Mutating a minibinder against a secreted Pseudomonadota protein

The target was a secreted protein from Pseudomonadota, or possibly one domain of it. The site in question combined strand residues with neighboring loops.

Target sequence: MTMMVKDPGTRIDFEIDWAAAYPDGQAIVASAWAVVPDEEGGLSIAGSAHDLTQATVTLATGVAGHVYRVTNRVTMSDGQIDERSVAVRVEER

Starting binder, 86 residues: SNLWKRLAKNRLVAVAKSPKQIDEVMEIVRDFVDEAIEDGEKSVKVIVLRENEDGSYDAENFDLDLDGIEEELKEFYERSLKFLRR

Co-folded model of the target and the binder:
């Protein structure tokens, strides 16, 4: 699982490219993001978007020293539901 | 606002917001079909996405047999227009 590091005061964009997982071709028809743990002052979703093959999230805030799992859940054009996660560690810099 | 992408040699996705864009969809699909025939494909899959106000899509999937493609394109047009009007 990919590990990213983020300062509490910054916003970062992160992108998942789903095209590589579907070499025969599928498009994203819906995309949702979630962060765990859900805690006060924790890592939050400031925004999200997707195009036909890529999903993007903007992450903000987070408690220094904590690690969060950020999951993208997509619905593909053939009805498949898939998901992928990254780990985000929040650290003061 | 009009999006399309060749997802594979034999699979295309095209996006429309309304039935008013059907002629643009047909132009894209015909160009893709011509390329697929030149590539030696026997059939293609076309995904038509109708964009919702919240940015998600409704999807309709079409299989087109490239043998007899003119009839396939007529049926595709009629079915896509109905889909975009729903």
């Amino acid at each position: 699982m990919t590990m990213m590091v983020k300062d509490p005061g910054t916003r970062i964009d992160f992108e998942i490219d789903w095209a590589a997982a579907y070499p025969d071709g599928q498009a994203i028809v819906a995309s949702a993001w979630a962060v765990v743990p859900d805690e006060e002052g924790g890592l939050s979703i400031a925004g999200s978007a997707h195009d036909l093959t890529q999903a993007t999230v903007t992450l903000a805030t987070g408690v220094a020293g904590h690690v969060y799992r950020v999951t993208n859940r997509v619905t593909m054009s053939d009805g498949q539901i898939d998901e992928r996660s990254v780990a985000v560690r929040v650290e003061e810099r | 606002s009009n999006l399309w992408k060749r997802l594979a040699k034999n699979r295309l996705v095209a996006v429309a917001k309304s039935p008013k864009q059907i002629d643009e969809v047909m132009e894209i699909v015909r160009d893709f079909v011509d390329e697929a025939i030149e590539d030696g494909e026997k059939s293609v899959k076309v995904i038509v996405l109708r964009e919702n106000e919240d940015g998600s899509y409704d999807a309709e999937n079409f299989d087109l047999d490239l043998d007899g493609i003119e009839e396939e394109l007529k049926e595709f047009y009629e079915r896509s227009l109905k889909f975009l009007r729903r």

The structures and effects below all came from computation and may not reflect real binding. The starting binder had no reliable pose on the target. Every mutation was in the binder, and each mutant was compared with the parent sequence, meaning the best design up to that point.

1. The model suggested that L3→W left affinity for the target higher than before. A pose emerged, with W3, in a binder loop, just grazing target L52. So faint a contact hardly explained the gain, but the mutation was kept.

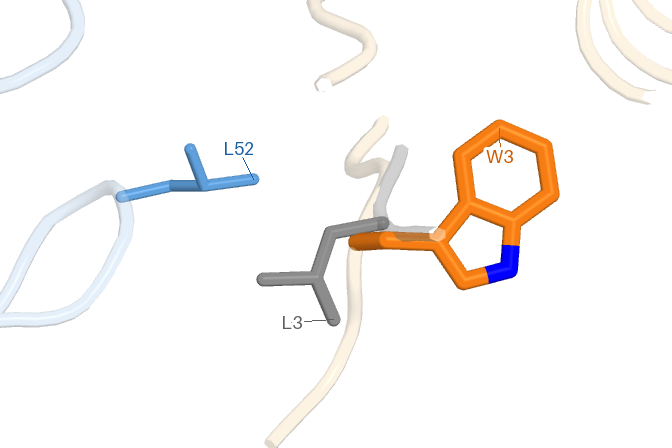
L3→W near target L52, with the old side chain in gray, the new one in orange and target residues in blue. Here and below, any dashes link polar atoms that lie close in one sampled model; the text goes by what most predictions agree on, which may be fewer bonds.

2. Our calculations indicated that S1→Y + S56→I strongly disfavored complex formation. S1 had brushed target D51, while S56, on the binder's fourth strand, had rested against target A30. Both replacements were bulkier and more hydrophobic, and either could have cost the mutant its defined pose.

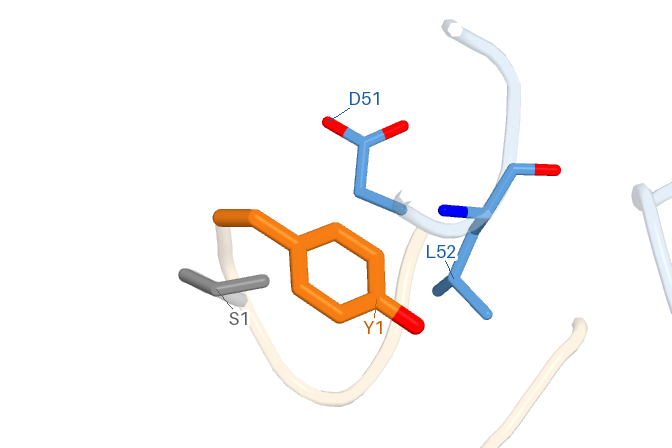
S1→Y overlaid on the parent's pose, with target D51 and L52.

3. With A8→N + R11→T, the binder appeared in the prediction to bind much more tightly. A8, on the first strand, had only skimmed target P23 and D24, whereas the N8 amide hydrogen-bonded to the P23 backbone. On the second strand, T11 kept the packing on target G25 but lost arginine's hydrogen bond to its backbone. Binder K45 picked up a bond to that backbone, and binder A59 met target S77. Both mutations were carried forward, their contributions unseparated.

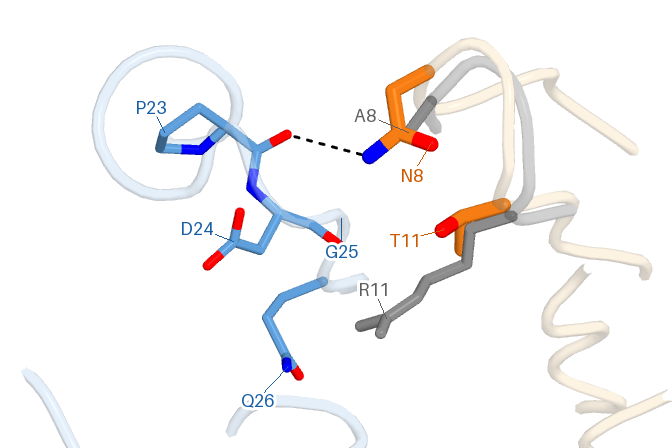
A8→N + R11→T beside target P23, D24, G25 and Q26.

4. The model suggested that S56→N raised affinity. Asparagine lay against target A30 just as serine had, so the contacts offered no clear reason. N56 joined the parent sequence.

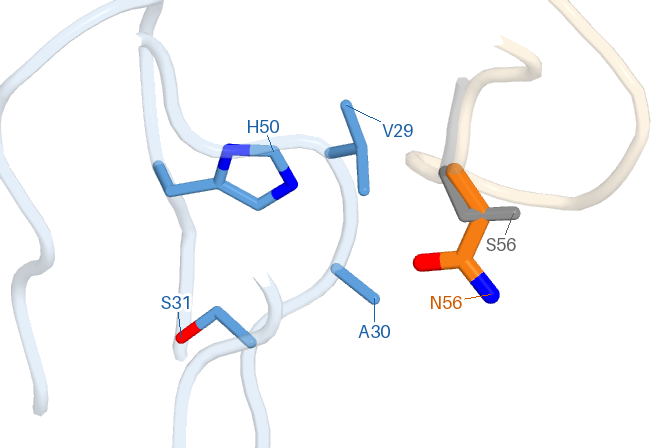
S56→N with target V29, A30, S31 and H50.

5. Our calculations indicated that N8→H + N56→Y + Y57→Q weighed heavily against complex formation, and no dependable pose remained. The parent had used N8 to bond to the target P23 backbone and N56 to cover target A30. Its Y57 had paired backbone to backbone with target V29 while packing against V29 and H50. With all three changed, no single culprit could be named.

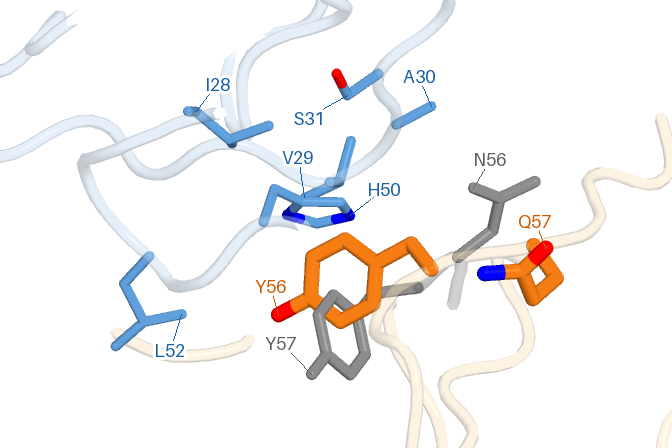
N56→Y + Y57→Q with target I28 through S31, H50 and L52.

6. With G55→A + Y57→L, the binder was predicted to bind much less tightly and had no settled pose. G55, on the fourth strand, had lightly touched target H50. Alanine may have restricted a backbone that needed glycine's freedom, or leucine may have been a poor substitute for the flat ring against target V29 and H50.

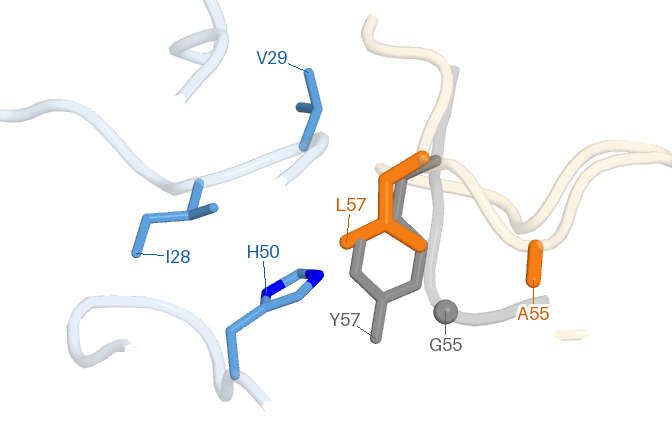
G55→A + Y57→L overlaid on the parent's pose, with target I28, V29 and H50.

7. The model suggested that A59→M increased affinity. The longer, flexible side chain still met target S77 from the fourth strand, but contacts shifted elsewhere. Binder V15 reached target L52, and N56 gained hydrogen bonds to target H50 and the S31 backbone. Binder K5 and N8 lost their bonds to target T53 and P23, respectively, and T11 left target G25. The benefit may have come from this overall reseating, and M59 was retained.

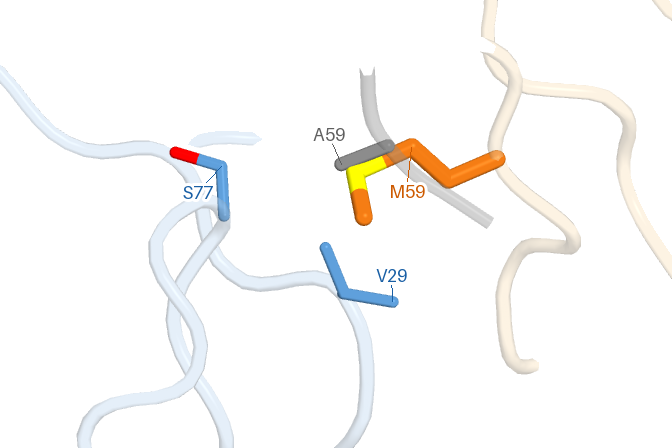
A59→M with target V29 and S77.

8. Our calculations indicated that K5→L + A16→P + S43→D favored complex formation. On the first strand, K5 had lain against target T53, while L5 packed against target L52, a natural hydrophobic pairing. Positions 16 (loop) and 43 (third strand) made no lasting target contact before or after. Leucine was the plausible contributor, though it was not tested alone, and all three entered the parent sequence.

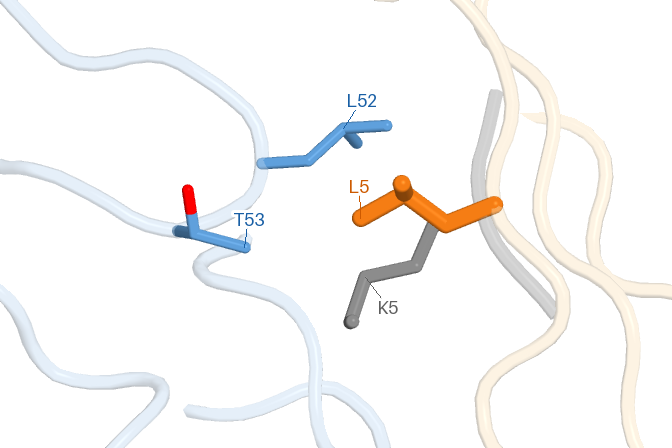
K5→L with target L52 and T53.

9. With N56→R, predicted binding became far weaker. Asparagine had fitted against target A30 while hydrogen-bonding to target H50 and the S31 backbone. The long, charged arginine probably could not match that short-range geometry, and the pose became uncertain.

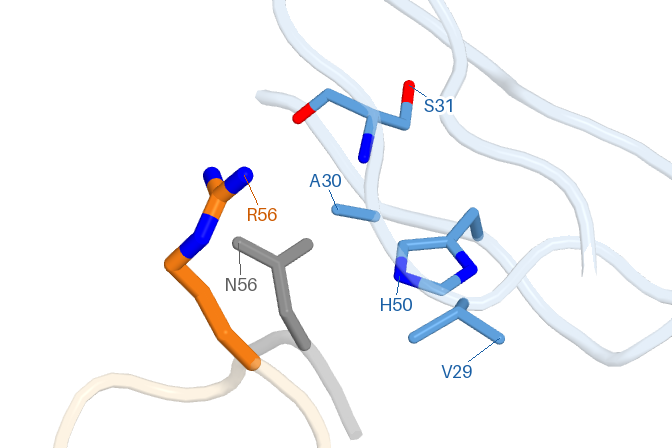
N56→R overlaid on the parent's pose, with target V29, A30, S31 and H50.

10. The model suggested that G55→D + M59→R left affinity far lower than before, with no trustworthy pose. The G55 backbone had been hydrogen-bonding to target H50, and M59 had leaned on target S77. Each mutation put a charge at a previously neutral contact, so either might have been responsible.

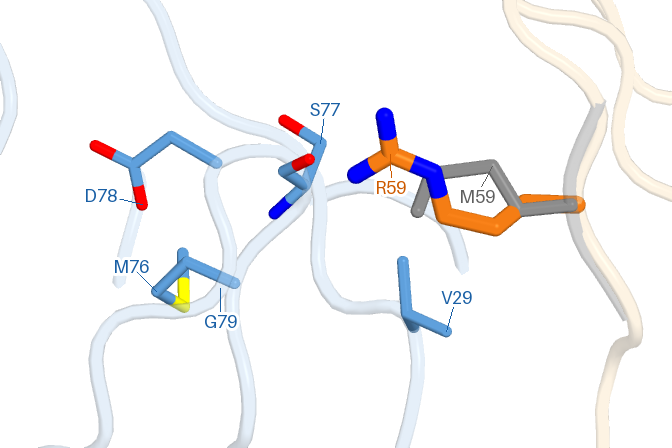
M59→R overlaid on the parent's pose, with target V29 and M76 through G79.

11. Our calculations indicated that L5→F strongly disfavored complex formation. Leucine had nestled against target L52, but phenylalanine gave no convincing pose. Since both are hydrophobic, the size or rigidity of the ring was the likelier problem.

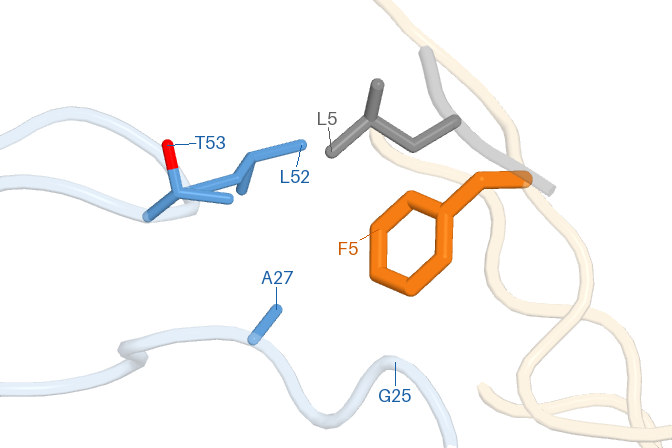
L5→F with target G25, A27, L52 and T53.

12. With N2→S, the binder appeared in the model to bind about as tightly as before. Both small polar residues merely brushed target L52 from a loop, so little seemed at stake. The parent sequence kept N2.

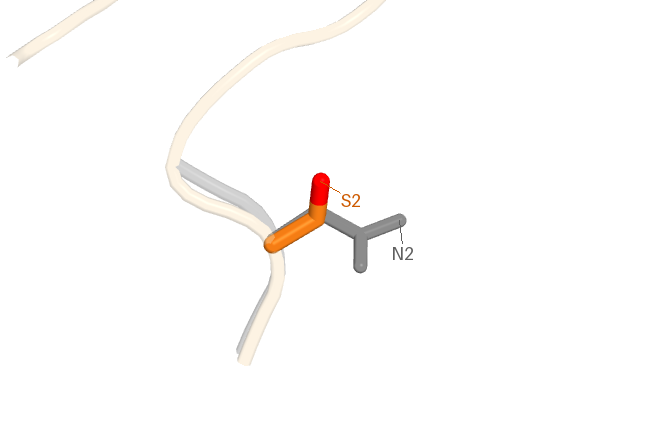
N2→S, with no target residue close enough to be drawn.

13. The model suggested that L5→Y lowered affinity sharply. Leucine's contact with target L52 gave way to an unresolved pose. Adding a hydroxyl did not rescue the ring, which supported a poor fit for aromatics here.

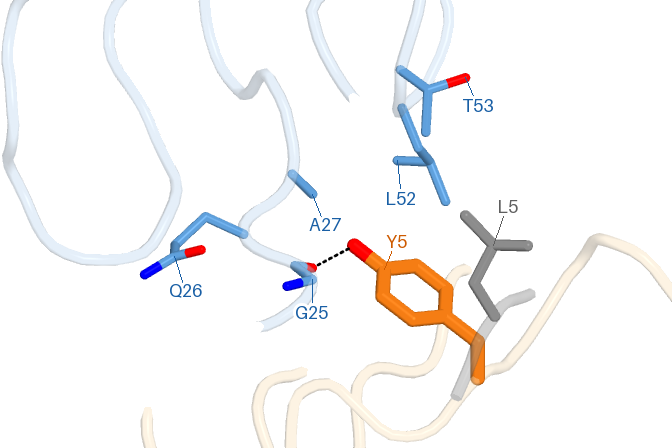
L5→Y with target G25, Q26, A27, L52 and T53.

14. Our calculations indicated that L7→M + N56→A worked strongly against complex formation, leaving no reliable pose. L7, on the first strand, had lain along target G25, Q26 and A27. Methionine changed that shape, while alanine could not make the side-chain hydrogen bonds available to N56, which had bonded to target S31 and H50. Either change could have mattered.

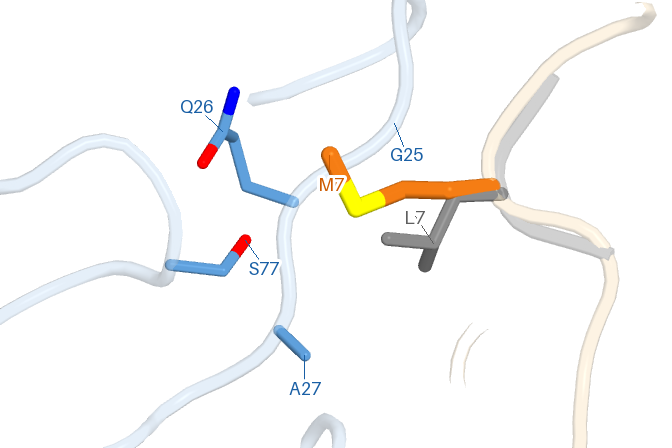
L7→M overlaid on the parent's pose, with target G25, Q26, A27 and S77.

15. With M59→F, the binder was expected to bind much less tightly, and its placement became unclear. Alanine and methionine had both been accommodated against target S77, so a broad, rigid ring probably did not fit there.

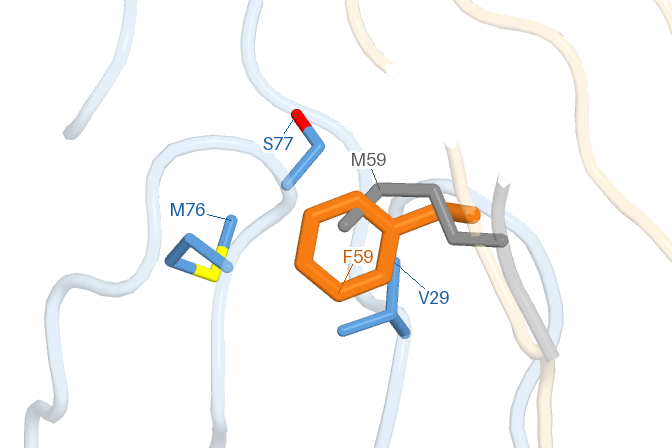
M59→F with target V29, M76 and S77.

16. The model suggested that L5→R + L7→T + N56→S greatly reduced affinity, although a pose survived. R5 still touched target L52, added G25 and T53, and bonded to the G25 backbone. T7 lay on target D24 and G25 instead of G25 through A27, and S56 kept target A30 but lost both hydrogen bonds. Binder N8 traded its bond to the target D24 backbone for another to that residue, Y57 gained one to the target H50 backbone, and binder V13 lost target A27 and L52. The new polar contacts apparently did not make up for the losses.

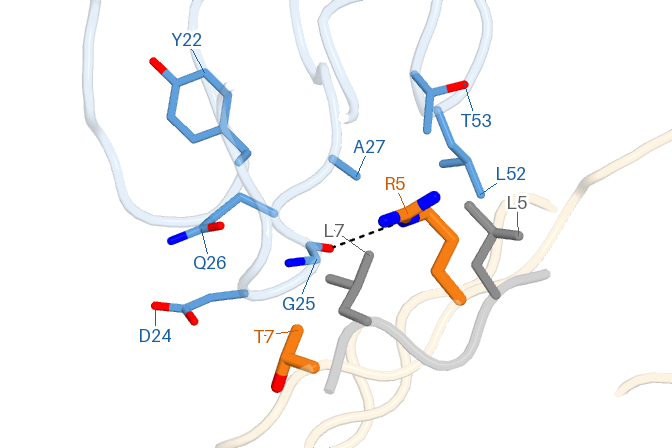
L5→R + L7→T with target Y22, D24 through A27, L52 and T53.

17. Our calculations indicated that Y57→R strongly disfavored complex formation, with no stable placement found. Tyrosine had covered target V29, H50 and D51 and paired with the V29 backbone. Arginine could in principle make the same backbone bond, which suggested that the ring's packing mattered.

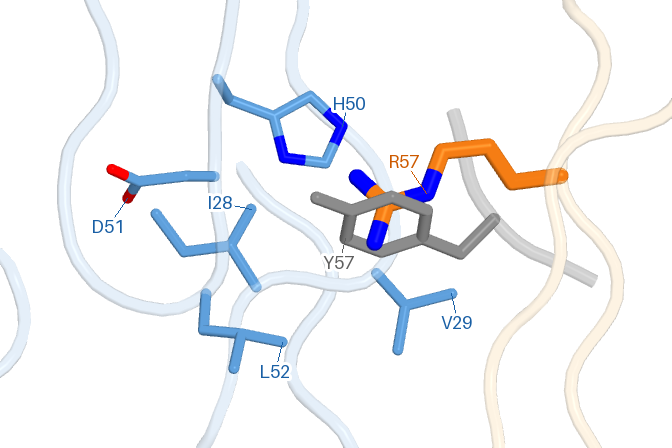
Y57→R overlaid on the parent's pose, with target I28, V29, H50, D51 and L52.

18. With L5→R, the modelled binder appeared to bind far less tightly. Arginine lay against target T53 instead of L52. Binder N8 lost its bond to the target D24 backbone, V13 left target A27, and M59 left target S77. Giving up this one hydrophobic contact seemed to loosen distant parts of the interface.

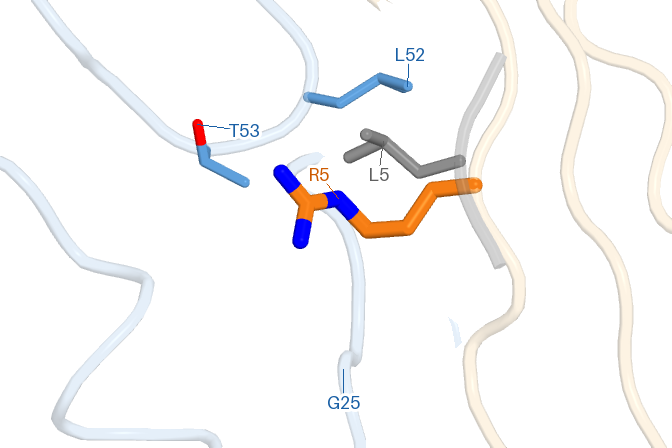
L5→R with target G25, L52 and T53.

The best design overall was mutant 8, carrying L3→W + K5→L + A8→N + R11→T + A16→P + S43→D + S56→N + A59→M. It had a confidently modelled interface and was predicted to bind far better than the starting binder.

Final sequence: SNWWLRLNKNTLVAVPKSPKQIDEVMEIVRDFVDEAIEDGEKDVKVIVLRENEDGNYDMENFDLDLDGIEEELKEFYERSLKFLRR

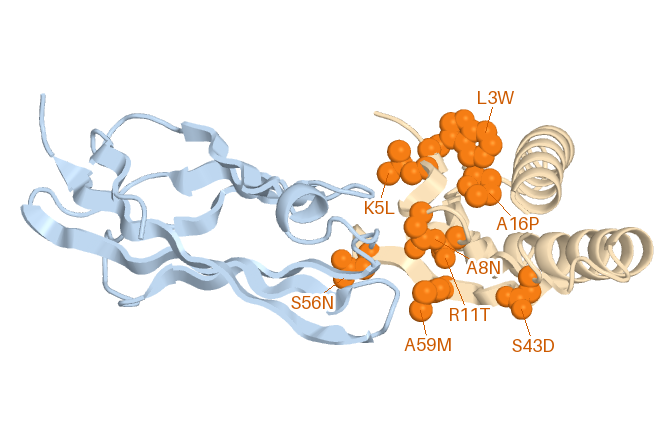
The final complex, with the target in pale blue, the binder in pale orange and side chains that differ from the start as orange spheres.

For this target, the predictions favored two contact regions. In the first, aliphatic binder side chains covered the target's loops: L5, V13 and V15 against L52, L7 along G25 through A27, and V13 also against A27. Beside them, binder N8 offered a hydrogen bond to the target D24 backbone. The valines were never varied, and L7 and N8 changed only alongside other residues, so their requirements were less certain.

In the second, the binder's fourth strand paired with the target backbone at V29. The predictions favored a compact amide at binder position 56 for target A30, S31 and H50, tyrosine at 57 for target V29, H50 and D51, and flexible methionine at 59 for target S77. Glycine at 55, whose backbone bonded to target H50, looked worth keeping, although it was never replaced alone. The clearest things to avoid, by these predictions, were aromatic rings at 5, phenylalanine at 59, and arginine at 5, 56 or 57.